# Recognition of a bacterial tRNA ribosyltransferase by a minibinder

The target was a bacterial S-adenosylmethionine tRNA ribosyltransferase, possibly a single domain of it, and the binder was a 70-residue helical minibinder. All complexes were modelled, so structures and binding outcomes alike were predictions rather than measurements.

Target sequence: MDREDAARRMTLTLLAARAPDATICPSEVARALSPDHWRDEMLRVHAATDLLAEQGAVQLSWKGTPMPVRSGPYRIALSRP

Starting binder: SNELSEADLKDEGDDLVEFVAELVEEEGATSEAEIDKAFEKTFKQHFPPSERKYYPEFRKMLLKYLKENQ

Computed backbone of the complex, before any changes:
């Protein structure tokens, strides 16, 4: 099983369980993947998030401002038309 | 009016704290001075002068987070 693929699926699962405009942070995804070792998952979550954003499935932002390239703290949301 | 709620500021503080915690671990920063330097730099990069009043509270949140997660 590809761990990056698992991180992508978890990201989308968590977002789907929320309101359409809701955001989640990357550590929330990491904790869902591995509660006891969530820090070990952060690199994969960041990589998965970058891929999802490139594919147009999610939008990255911070403080409500869209972020085309991940830099610094960020939140993840489902993409809007 | 675009007034920031206390909940929004807490979310922004939590996001900043988690980012800085990841950064200091990656860099191997262990002294309080090294941690403070990374935090101050990151805080100033992402919070404009009008929000700089939150620095003490967010610093306290970082130190608590690091203590609880070590």
């Amino acid at each position: 099983m590809d761990r990056e693929d698992a991180a992508r699926r978890m990201t989308l699962t968590l977002l789907a369980a929320r309101a359409p405009d809701a955001t989640i942070c990357p550590s929330e995804v990491a904790r869902a993947l591995s509660p006891d070792h969530w820090r070990d998952e952060m690199l994969r979550v960041h990589a998965a998030t970058d891929l999802l954003a490139e594919q147009g499935a999610v939008q990255l932002s911070w403080k409500g401002t869209p972020m085309p390239v991940r830099s610094g703290p960020y939140r993840i949301a489902l993409s809007r038309p | 009016s675009n007034e920031l709620s206390e909940a929004d500021l807490k979310d922004e503080g939590d996001d900043l704290v988690e980012f800085v915690a990841e950064l200091v671990e990656e860099e191997g920063a262990t002294s309080e001075a090294e941690i403070d330097k990374a935090f101050e730099k990151t805080f100033k990069q992402h919070f404009p002068p009008s929000e700089r009043k939150y620095y003490p509270e967010f610093r306290k949140m970082l130190l608590k987070y690091l203590k609880e997660n070590q």

The target's site combined a helical region (S27, R31, W38, R39, M42, H46), loops bearing W62, K63, G72 and P73, and the strand residue R75. The binder's first helix supplied most of the starting contacts. Each variant was made from and compared with the reference, meaning the best design so far.

## 1. E25D

For the binder in complex with the target, E25D was predicted to be an affinity-neutral swap. In the binder's first helix, E25 had formed a salt bridge with target R39, which the shorter aspartate scarcely reached. Binder F47 gained a contact with target K63, so the bridge was perhaps minor or its loss offset. E25 stayed.

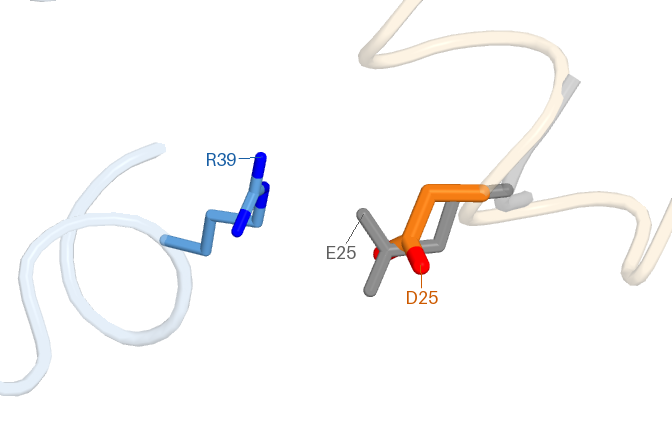
E25D beside target R39, with the old side chain gray, the new one orange and the target residue blue. Here and below, any dashes link polar atoms that lie close in one sampled model; only those that persist from model to model count as bonds in the text.

## 2. F19I and E51T

Carrying F19I and E51T, the binder was severely impaired in predicted binding relative to the reference. F19, in the first helix, had rested against target G72 and P73, while E51, in the third, had paired with target K63. The variant could not be placed reliably, and neither swap could be blamed alone. Both were dropped.

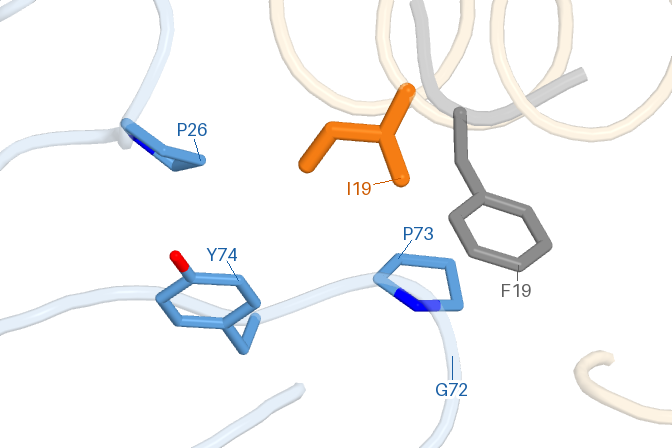
F19I laid onto the earlier pose, near target P26, G72, P73 and Y74.

## 3. E51I

In the presence of E51I, modelled binding appeared diminished. Isoleucine had no charge with which to replace the salt bridge to target K63, a plausible cause, although no dependable pose emerged to support it. E51 was retained.

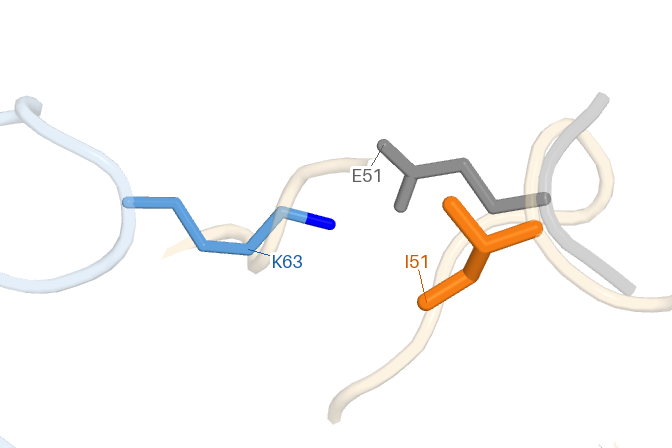
E51I laid onto the earlier pose, near target K63.

## 4. E18K

The model indicated that E18K weakened the interface. From the first helix, binder E18 had made a hydrogen bond to target S27 and a salt bridge to R31. Lysine lay against target C25 instead, probably a poor exchange for two polar links. Binder N69 gained a hydrogen bond to R31, while binder Y65 lost contact with target W38. The swap was discarded.

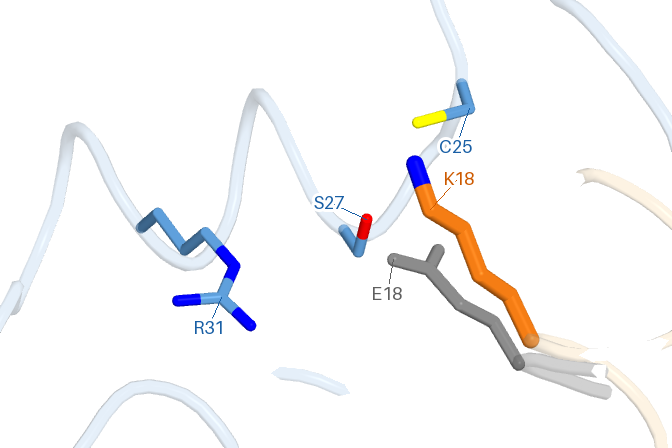
E18K with target C25, S27 and R31.

## 5. E18Y

E18Y was predicted to make a looser binder than the reference. Its placement was uncertain, but the result suggested that avoiding a positive charge was not enough: target S27 and R31 seemed to prefer a carboxylate. E18 remained.

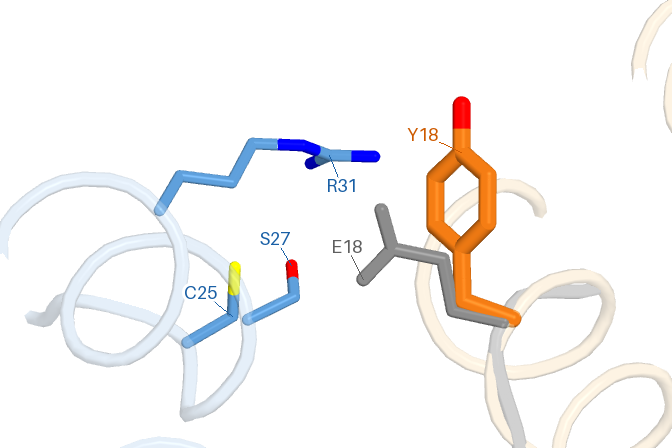
E18Y laid onto the earlier pose, near target C25, S27 and R31.

## 6. H46Y

H46Y rendered the binder more potent in predicted binding. In the binder's second helix, histidine had touched target P73 and made a backbone hydrogen bond to K63. With tyrosine, that bond went to target W62, and packing spread across W62, G72 and P73. The larger side chain probably covered this nonpolar surface better. The variant became the reference.

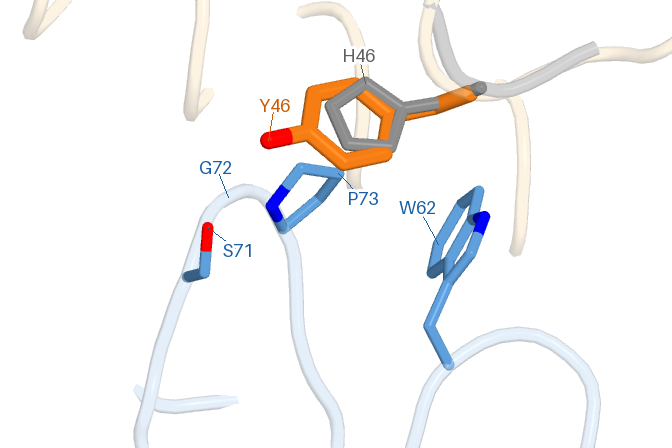
H46Y with target W62, S71, G72 and P73.

## 7. E51A

In the modelled complex, E51A was an affinity-reducing swap. Alanine gave up the salt bridge to target K63 and found no lasting partner. Target W62 lost its contact with binder E12 and its backbone hydrogen bond with Y46. New links from binder D15 to W62 and binder Y65 to target R39 apparently did not compensate, and E51 was kept.

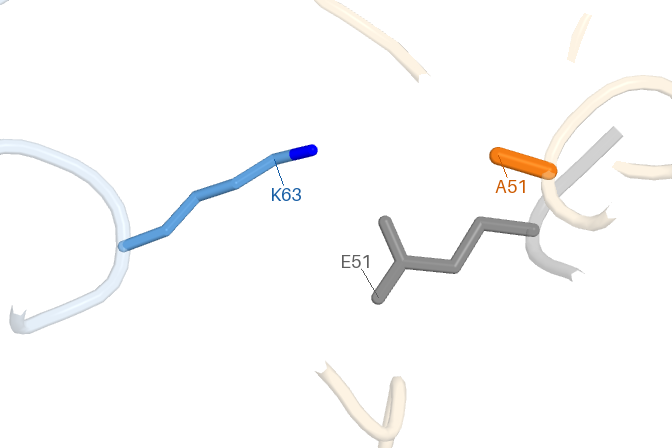
E51A with target K63.

## 8. E22Y

Carrying E22Y, the binder was impaired in computed binding. E22, in the first helix, had lain against target M42 and H46 and hydrogen-bonded to that histidine. Tyrosine instead met target G72 and P73 in a shifted pose. Binder D15 gained a salt bridge to target K63 and E18 reached target C25, but binder E12 lost its packing against W62 and K63, and F19 left G72. The ring seemingly did not fit the original arrangement, and it was not adopted.

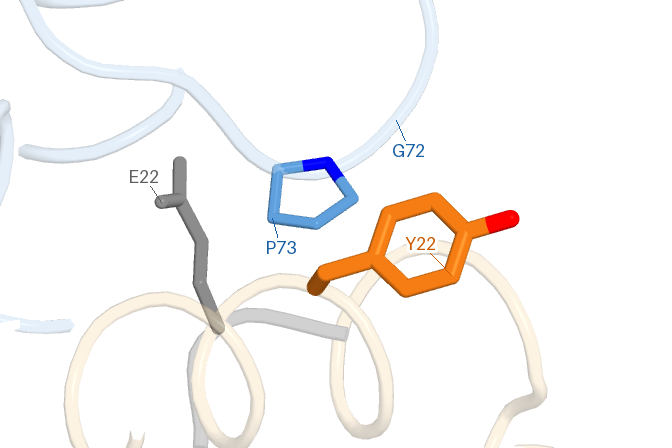
E22Y with target G72 and P73, the old binder laid onto the new pose.

## 9. Y46N

With Y46N present, predicted binding appeared diminished. Asparagine still touched target W62 and P73, but lacked the G72 contact and the backbone hydrogen bond. A small polar side chain probably buried less of this patch. Y46 stayed in the reference.

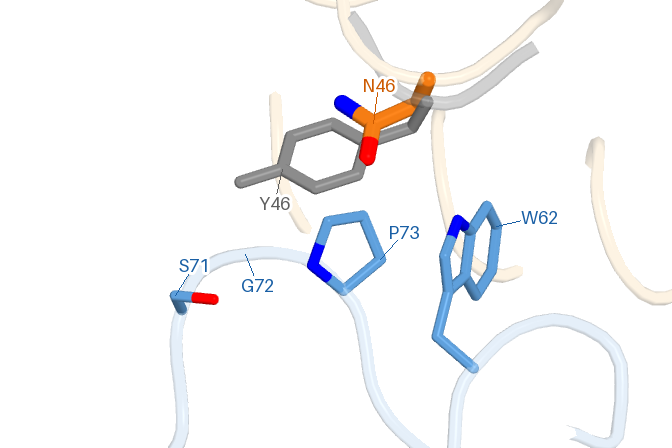
Y46N with target W62, S71, G72 and P73.

## 10. E51Q

According to the model, E51Q left the interface about as strong as before. A hydrogen bond to target K63 replaced the salt bridge, while binder Y46 lost its backbone bond to target W62. Set beside alanine and isoleucine, glutamine suggested that a polar partner for K63 mattered more than a full charge. The reference was unchanged.

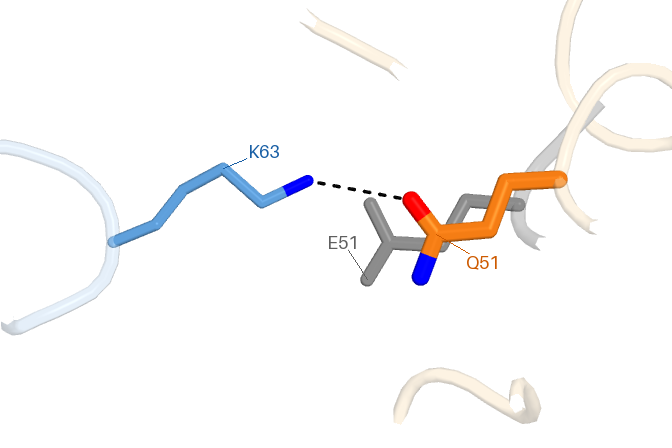
E51Q with target K63.

## 11. E12Y

E12Y was expected to make a tighter binder than the reference. In the first helix, E12 had contacted target W62 and K63 and formed a salt bridge with the latter. Tyrosine kept only the packing against K63. Although a ring can lie favorably along a lysine's hydrocarbon stem, the contacts did not explain the gain. The swap was carried forward.

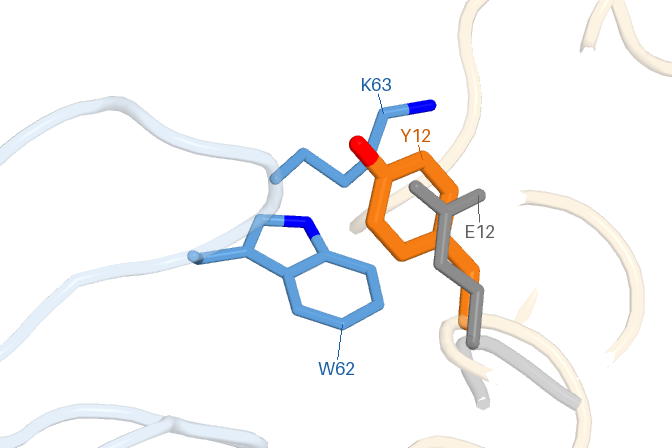
E12Y with target W62 and K63.

## 12. D11F

D11F rendered the binder less potent in modelled binding. D11, in the first helix, had both touched target R75 and formed a salt bridge with it. Phenylalanine preserved only the packing, suggesting that an acid better suited the arginine's surroundings. D11 was retained.

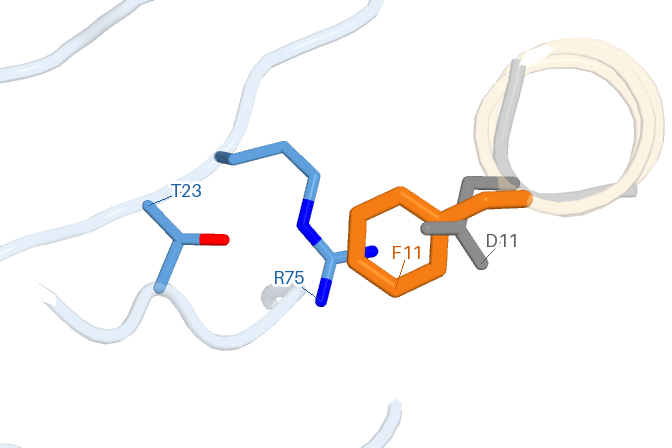
D11F with target T23 and R75.

## 13. F19E

For the complex, F19E was predicted to be a strongly affinity-reducing swap, and no reliable pose was found. Target G72 and P73 had offered the binder's ring a largely nonpolar surface, where burying a carboxylate was probably costly. This single swap supported a central role for F19, which stayed.

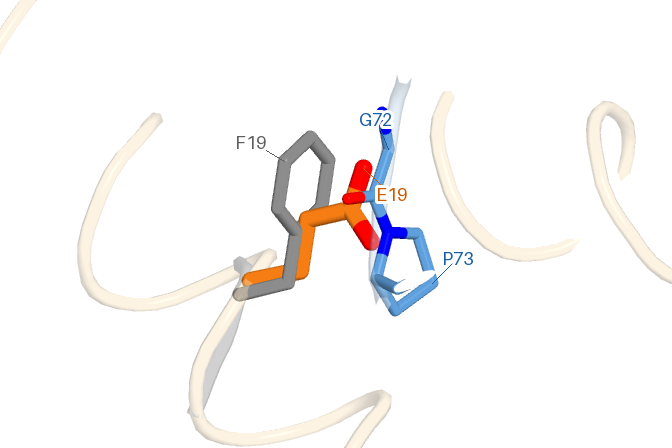
F19E laid onto the earlier pose, near target G72 and P73.

## 14. Y65F

Carrying Y65F, the binder was improved in predicted binding over the reference. At this third-helix position, both rings leaned on target W38, so the contacts left the gain unexplained. Removing the hydroxyl may have made the ring easier to bury. This variant became the reference.

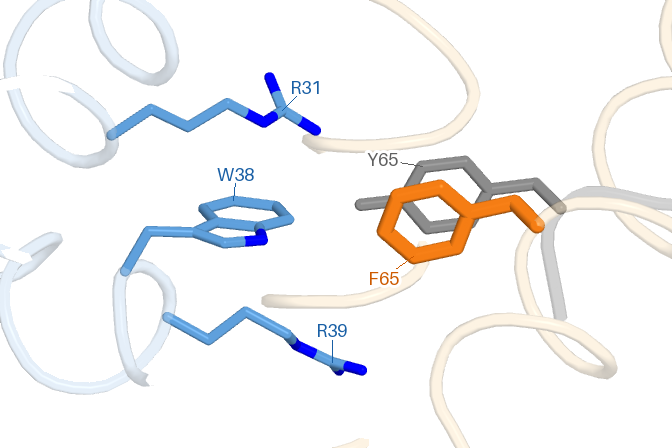
Y65F with target R31, W38 and R39.

## 15. D11F

In the presence of D11F, now on the F65 background, computed binding again appeared diminished. This time binder D11 had simply rested against target R75, as phenylalanine also did. A lost salt bridge therefore could not explain both results, although longer-range attraction might have contributed. The swap was set aside.

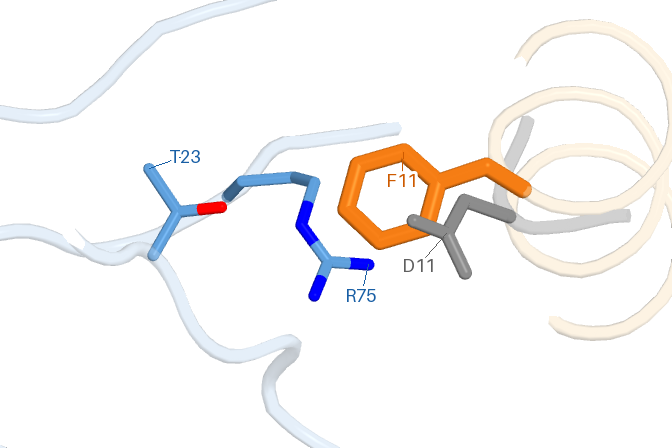
D11F with target T23 and R75.

## 16. D14M and Y46M

The model indicated that D14M and Y46M together strengthened the interface. Position 14, in the first helix, had no persistent target contact before or after. Binder M46 kept the packing against target W62 and P73, gave up G72, and made backbone hydrogen bonds to K63 as well as W62. Binder L4 also reached K63, while Y12 gained a hydrogen bond to the K63 backbone and contact with target R75. Flexible methionine may have let this region settle closer, but neither swap was tested alone. Both were kept.

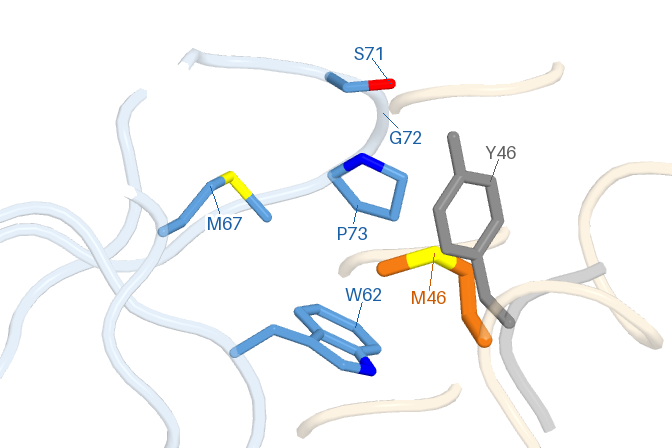
Y46M with target W62, M67, S71, G72 and P73.

## What the predictions favored

The best design combined E12Y, D14M, H46M (by way of tyrosine) and Y65F, and was predicted to be far better than the starting binder.

Final binder: SNELSEADLKDYGMDLVEFVAELVEEEGATSEAEIDKAFEKTFKQMFPPSERKYYPEFRKMLLKFLKENQ

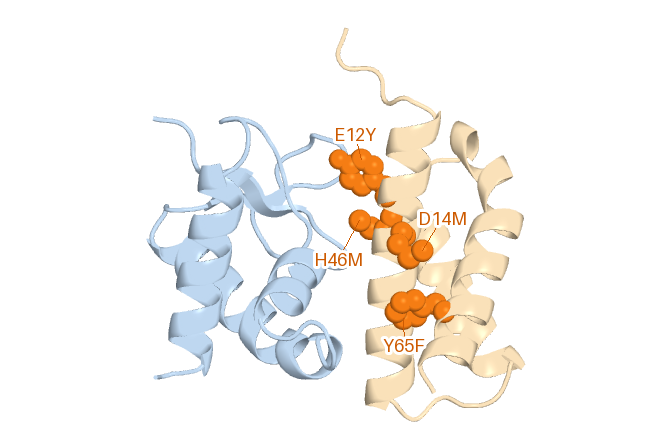
The final complex, with the target pale blue, the binder pale orange and side chains that differ from the start as orange spheres.

The predictions favored nonpolar cover for the target's loops: phenylalanine at binder position 19 against G72 and P73, and a sizeable hydrophobic residue at 46 against W62 and P73, either tyrosine or, alongside M14, methionine. They also preferred tyrosine at binder position 12 beside target K63, and phenylalanine at 65 against target W38.

Around these, they favored matched polar groups: binder E18 for target S27 and R31, E22 for target H46, glutamate or glutamine at 51 for target K63, and D11 near target R75. Binder D15 and F47 contacted the target but were never varied, while position 25 tolerated a shorter acid. The swaps to avoid, on these predictions, were an acid at 19, a small polar residue at 46, lysine at 18, nonpolar residues at 51, and aromatic rings in place of the acids at 11, 18 and 22.